# Minibinder mutations against a Russulaceae protease propeptide/inhibitor

The target was a protease propeptide/inhibitor from Russulaceae, possibly a single domain of it.

Target sequence: MAPITYKDKRYTIVFKNEVTEETVVKYMTDVVDAGGRLTQTYDWFLNGFCAAIPELHLQLLKSNNEIDYIEPEGLPKRL

Starting minibinder: MSEELRKTLGRIAYIFFRFARENGFSFSSEQKEEIAEMVAREGIEVLEFLVRTDPEKARRLLEGDEDVLEEVAEYSFRRFLERLAQ

Folding the sequences together gives this model.
């Protein structure tokens, strides 16, 4: 397992509403096993998590039918 | 706060973030938590108003009627945009 570098980008992974918590946990485990690092989990307003994700693993996630969308943790917009 | 209300507020916030994404906004994780709390507070205010003025719509909101959830989320998103314009 390759170590995550400080250059790995952070992403928010949001799952479709019907995807269970157990399944989301499986994806989080897969990210960590691929060398990523979880940075945030959501529990009440989003069905998903935020993580620093190796680019190769991110490409595998992008093809997944259970994910609603993947969003890079972005540049702040003025609030 | 009841479990039903908490679920409703979470769904409203989820839809808010869909509107934000569709409009090109990108937030940090910390900003998302702050915004979700703002949306929840506004949702409570809207619910309190509806209980007094349109109880049937209040009931639909608590039951998770998608049209009503989207209406409340859009209201919060419009207010968010108005704050940015100031």
């Amino acid at each position: 397992m390759a170590p995550i570098t400080y250059k790995d980008k952070r992403y928010t992974i949001v799952f479709k509403n019907e995807v269970t918590e157990e399944t989301v946990v499986k994806y989080m485990t897969d990210v960590v096993d691929a060398g990523g690092r979880l940075t945030q989990t959501y529990d009440w307003f989003l069905n998903g998590f935020c993580a620093a994700i190796p680019e190769l693993h991110l490409q595998l996630l992008k093809s997944n039918n259970e994910i609603d969308y993947i969003e890079p943790e972005g540049l702040p917009k003025r609030l | 706060m009841s479990e039903e209300l908490r679920k409703t507020l979470g769904r409203i916030a989820y839809i808010f973030f869909r509107f934000a994404r569709e409009n090109g906004f990108s937030f940090s994780s910390e900003q998302k938590e702050e915004i979700a709390e703002m949306v929840a507070r506004e949702g409570i205010e809207v619910l309190e108003f509806l209980v007094r003025t349109d109880p049937e719509k209040a009931r639909r909101l608590l039951e998770g009627d998608e049209d009503v959830l989207e209406e409340v989320a859009e209201y919060s998103f419009r207010r968010f945009l108005e704050r940015l314009a100031q």

All structures here, and all gains and losses in binding, were computational estimates rather than measurements.

## Helices 1 and 2 and their connecting loop

The first design combined R6L and K32V. In binder helix 1, R6 grazed target D43 and W44. In helix 2, K32 hydrogen-bonded to target T12, packed against F45 and formed a salt bridge with E71. My guess from the prediction was that the pair weakened binding. The variant could not be placed reliably, but valine is too short and nonpolar to replace lysine's polar contacts. The starting sequence remained the working design.

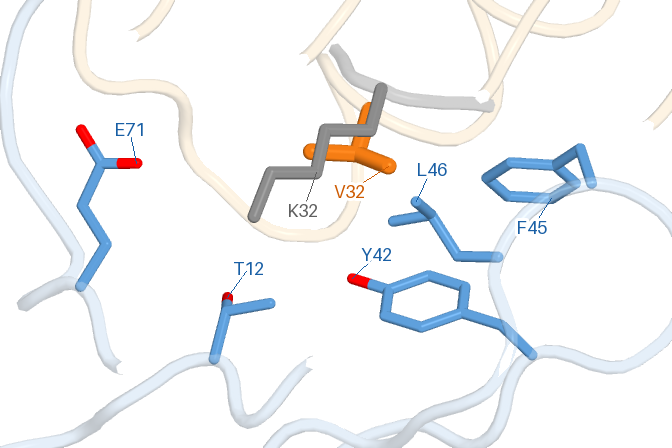
K32V beside target T12, Y42, F45, L46 and E71, with the old side chain gray, the new one orange and target residues blue. Each close-up shows one of several predicted models, with close polar atoms joined by dashes; the text goes by what most predictions agree on, which may be fewer bonds.

Next came E3P and R21F in helix 1. E3 had no consistent target contact, while R21 lay against target Y69. Carrying both, the modelled complex appeared far more stable. P3 made no steady contact either, but F21 packed on target Y69 and E71. Binder Y14 gained packing on target V14 and a hydrogen bond to the F15 backbone, and binder F17 reached target L46, although binder S26 lost its backbone partners, target P72 and G74. A flat ring covering target Y69 seemed the likelier cause, though neither mutation was tested alone. This became the working design.

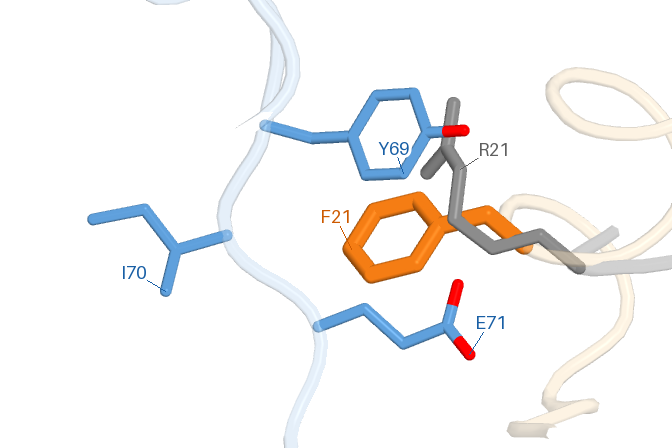
R21F with target Y69, I70 and E71.

R6N was then paired with F27V. R6 now rested on target W44. F27, in the binder's loop, used its backbone to hydrogen-bond with target E71 and G74, and packed on L79. The computed verdict was strongly detrimental, and no dependable pose emerged. Both shorter side chains may have given up packing, so neither was kept.

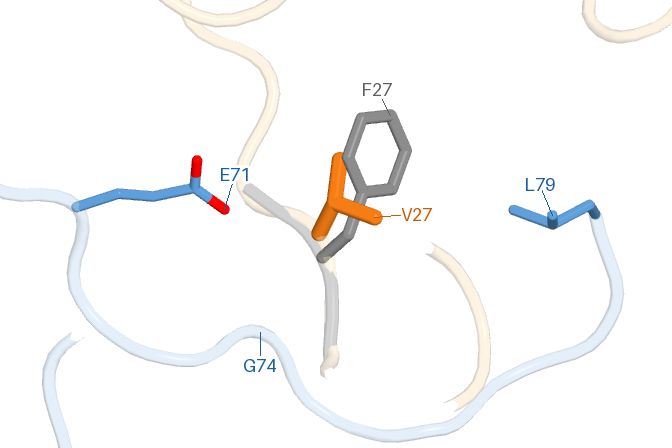
F27V laid onto the earlier pose, near target E71, G74 and L79.

Another design carried S26E, E33A and A40E. Loop residue S26 touched target E71. In helix 2, E33 hydrogen-bonded to target Q40 and packed on F45, and A40 sat against target W44. After these mutations, the binder was predicted to bind much more loosely, with its placement uncertain. Plausibly, E26 repelled target E71, E40 crowded the tryptophan with a charge, and A33 left too little side chain to pack.

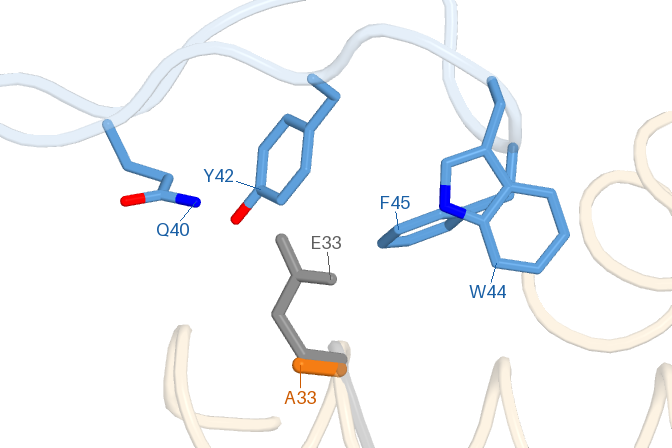
E33A laid onto the earlier pose, near target Q40, Y42, W44 and F45.

F21I and I35E changed the ring lying on target Y69 and E71 and a helix 2 residue touching target L79. I read the prediction as a severe weakening of binding. No pose was trustworthy, but branched isoleucine cannot offer a flat face, and glutamate is a poor partner for leucine.

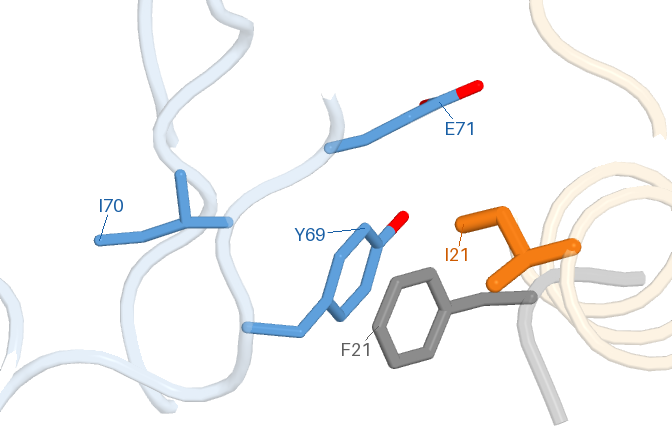
F21I with target Y69, I70 and E71.

The following design joined G10E, F21L and E37D. G10 brushed target W44 and F45, E37 brushed W44, and F21 again lay on Y69 and E71. The predicted complex looked far less stable than the working design's and had no settled geometry. Losing the ring may have mattered, but so may putting a large charged residue where glycine approached the target's aromatics.

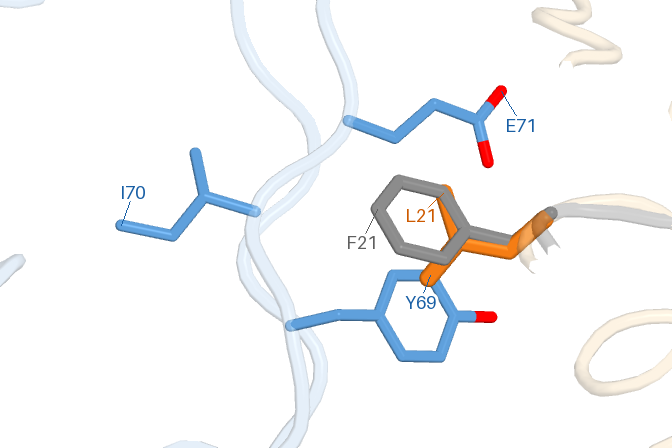
F21L laid onto the earlier pose, near target Y69, I70 and E71.

## Around target D68, Y69 and the C-terminal tail

R18Y and F27Y introduced tyrosines. R18, in helix 1, formed a salt bridge with target D68, while F27 contacted target E71, G74 and L79. The calculation judged the pair detrimental. Y18 packed on target Y69 instead of pairing with D68, and Y27 retained only the backbone bond to E71. The new packing apparently did not repay these losses.

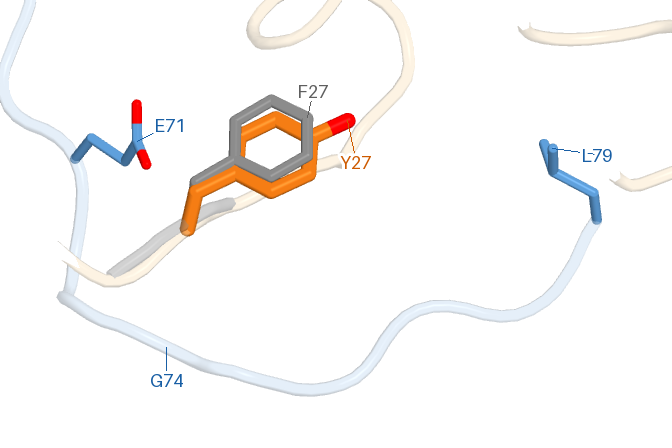
F27Y with target E71, G74 and L79.

F27R, Q31W and E37I came next. Besides replacing the loop phenylalanine, they altered Q31, which packed on target P76 and L79 from helix 2, and E37, at the edge of target W44. The resulting binder was expected to bind far more loosely. Without a reliable pose the cause stayed unclear, though added charge and bulk beside the target's tail could have disturbed the fit.

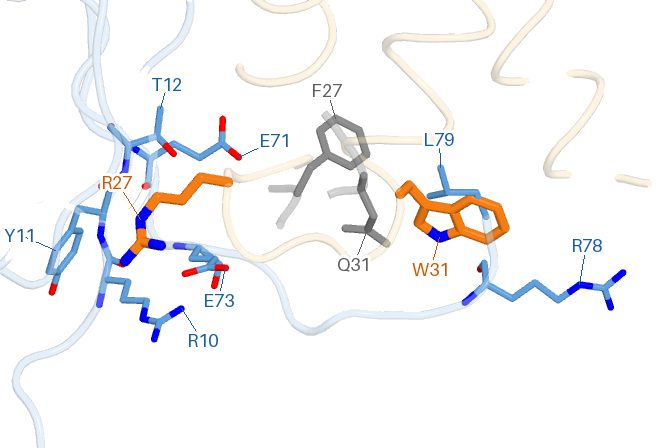
F27R and Q31W laid onto the earlier pose, near target R10, Y11, T12, E71, E73, R78 and L79.

F17L, R18K and F21R all fell in helix 1, where F17 packed on target F45 and L46, R18 paired with D68, and F21 covered Y69 and E71. My estimate from the model was that binding weakened greatly. L17 kept the same partners, but K18 made no steady contact and R21 touched only target Y69. Binder Y14 also lost target V14 and F15, and binder S26 lost target E71. This suggested that several gains that arrived with F21 had been undone, and that positive charge alone did not secure the D68 salt bridge.

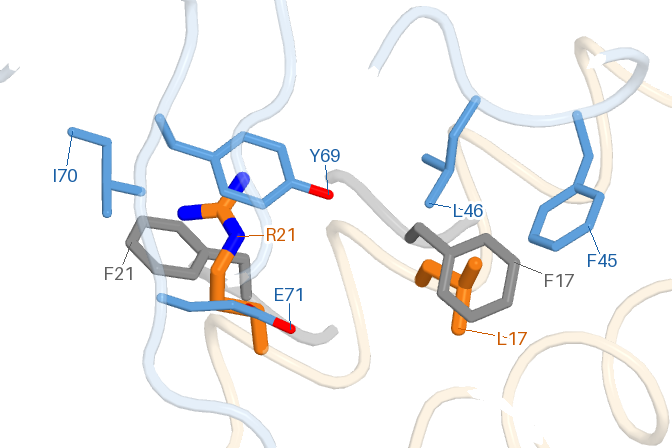
F17L and F21R with target F45, L46, Y69, I70 and E71.

R18Y returned with F25Y and Q31V. R18 had its salt bridge to target D68, loop residue F25 skimmed target E71, and Q31 lay on target P76 and L79. With these mutations, the computed complex appeared less stable. Y18 again packed on target Y69, Y25 only brushed E71, R78 and L79, and V31 only brushed P76. Binder K32 also lost its hydrogen bond to target T12. The missing salt bridge and valine's shorter reach were both plausible causes.

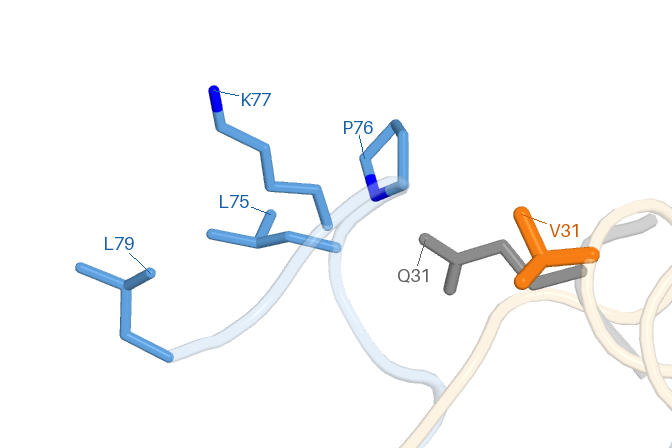
Q31V with target L75, P76, K77 and L79.

## The target's W44, F45 and L46 patch

The next design carried L9H, Y14H and E37D. L9 and E37 were marginal neighbours of target W44. Binder Y14 packed on target V14 and L46 and hydrogen-bonded to D68 and the F15 backbone. The predicted effect was detrimental. H9 and D37 remained marginal, while H14 packed on target L46 and N47 and made a backbone-to-backbone hydrogen bond with F45. Its contacts with target V14, F15 and D68 were gone, but the contacts alone could not assign the loss.

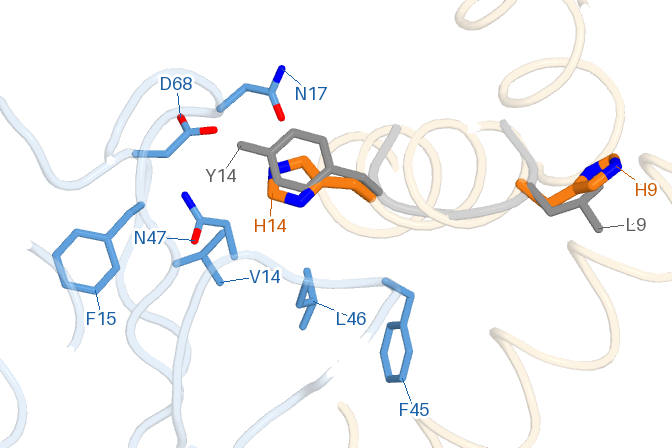
Y14H and L9H with target V14, F15, N17, F45, L46, N47 and D68.

L9A, Y14K and E33F revisited the first two positions, with L9 still grazing target W44 and Y14 still contacting target V14, F15, L46 and D68. E33 hydrogen-bonded to target Q40 and touched F45. After these mutations, the binder was predicted to bind much more tightly. A9 still grazed target W44, K14 packed on F45 and L46, and F33 spread across Q40, Y42 and F45. Binder Q31 also gained packing on target K77. An aromatic ring among the target's aromatics was an attractive explanation, and lysine's long hydrocarbon stem can pack too, but no mutation was isolated. The tyrosine's hydrogen bonds were evidently dispensable in this combination. All three mutations entered the working design.

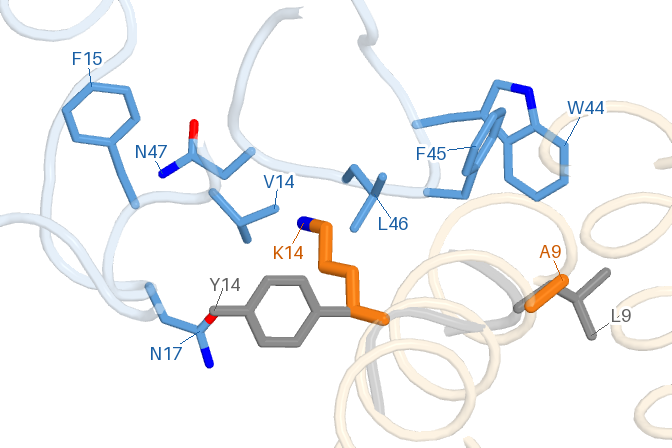
Y14K and L9A with target V14, F15, N17, W44, F45, L46 and N47.

A13N, F17V and Q31E followed. A13 lightly touched target F45, and F17 packed on F45 and L46. Q31 lay against target P76 and K77, hydrogen-bonding to the K77 backbone. I took the prediction to mean much weaker binding, with no credible pose. Valine probably covered less of the hydrophobic patch, and glutamate lacks glutamine's hydrogen-bond donor.

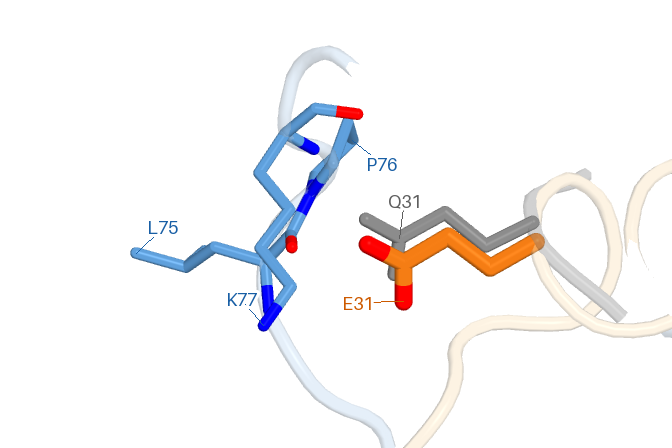
Q31E laid onto the earlier pose, near target L75, P76 and K77.

K14F, R18N and F21N altered one face of helix 1. K14 packed on target F45 and L46, R18 paired with D68, and F21 now spanned Y69, I70 and E71. The modelled complex appeared far less stable, and its arrangement was unresolved. The asparagines could supply neither a salt bridge nor a broad ring, so the result said little about F14 itself.

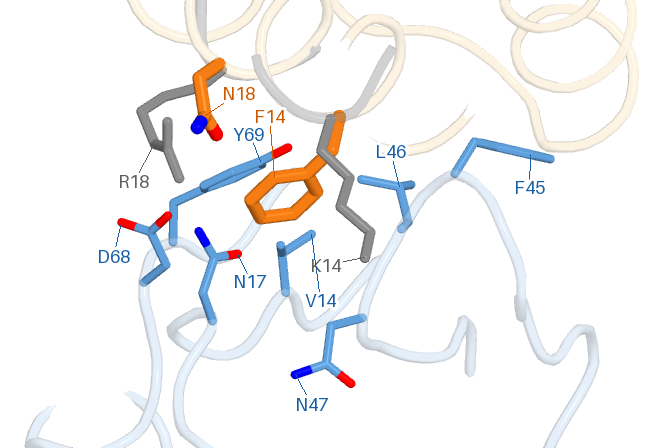
K14F and R18N laid onto the earlier pose, near target V14, N17, F45, L46, N47, D68 and Y69.

## Helix 2 and the loop over the target's strands

F25N, S28L and S29N clustered around the start of helix 2. F25 skimmed target E71, S28 packed on E73, and S29 touched Q40 and hydrogen-bonded to Y42. The computed verdict was heavily detrimental, leaving no convincing pose. The serines may have occupied spaces too tight for larger residues, and F25 may have supported the binder's own fold.

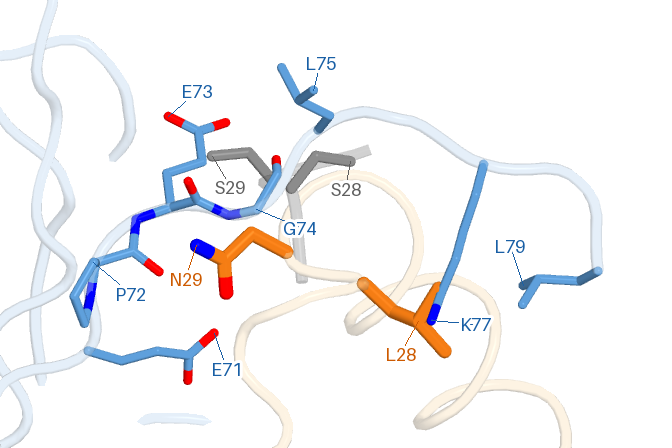
S29N and S28L laid onto the earlier pose, near target E71, P72, E73, G74, L75, K77 and L79.

K32S was combined with I35W. K32 packed on target T12, Y42, F45 and L46, hydrogen-bonded to T12 and formed a salt bridge with E71, whereas I35 only brushed target L79. This binder was expected to bind far more loosely and could not be positioned with confidence. Like valine earlier, serine probably lacked the necessary reach and charge, though tryptophan's bulk may have contributed.

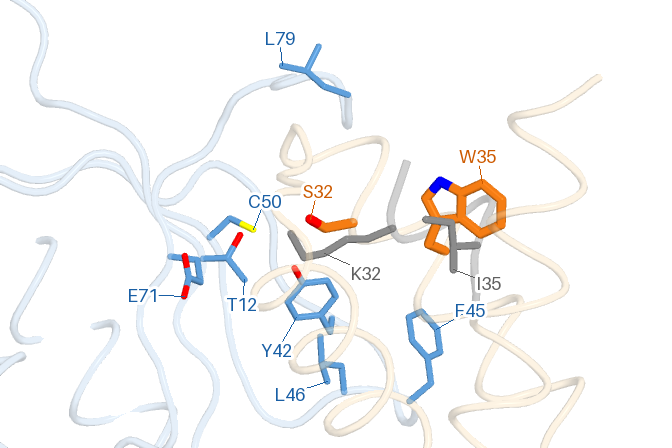
K32S and I35W with target T12, Y42, F45, L46, C50, E71 and L79.

F21M, S29P and A36I replaced the ring on target Y69, I70 and E71, the serine contacting Q40 and Y42, and an alanine nestled against W44 and F45. My reading of the prediction was again a large loss of binding, with no dependable pose. Methionine has no ring, proline has no hydroxyl, and isoleucine may have been too large for alanine's space.

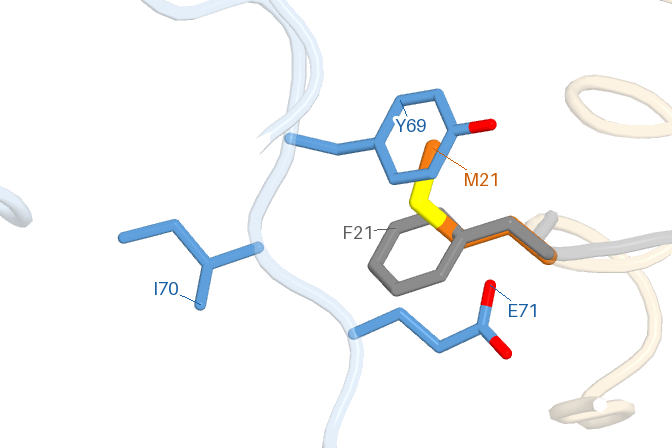
F21M laid onto the earlier pose, near target Y69, I70 and E71.

## What this target wants from a binder

The best design carried E3P, L9A, Y14K, R21F and E33F. It was predicted to bind far better than the starting sequence, with a confidently modelled interface.

Final minibinder: MSPELRKTAGRIAKIFFRFAFENGFSFSSEQKFEIAEMVAREGIEVLEFLVRTDPEKARRLLEGDEDVLEEVAEYSFRRFLERLAQ

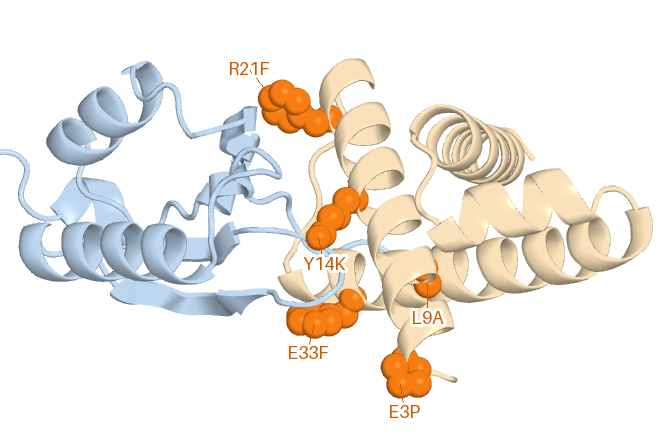
The whole final complex, with the target pale blue, the binder pale orange and side chains that differ from the start as orange spheres.

Because mutations always came in groups, the preferences at individual positions remained inferences. The predictions favored covering target W44, F45 and L46 with binder F17, F33 and the long stems of R6, K14 and K32, while keeping A36 and A40 small. F33 also reached target Q40 and Y42. On target Y69, I70 and E71, they favored phenylalanine at binder position 21, since every design that replaced it fared much worse.

Among polar contacts, the predictions favored binder R18 for target D68, K32 for T12 and E71, S29 for Y42, and Q31 for the K77 backbone. They also favored preserving the binder's loop, with small serines at 26 and 28 and the F27 backbone bonded to target E71 and G74. They disfavored shortening K32, giving up the R18 salt bridge, removing the interface phenylalanines, and putting bulk or negative charge where small residues sat close to the target.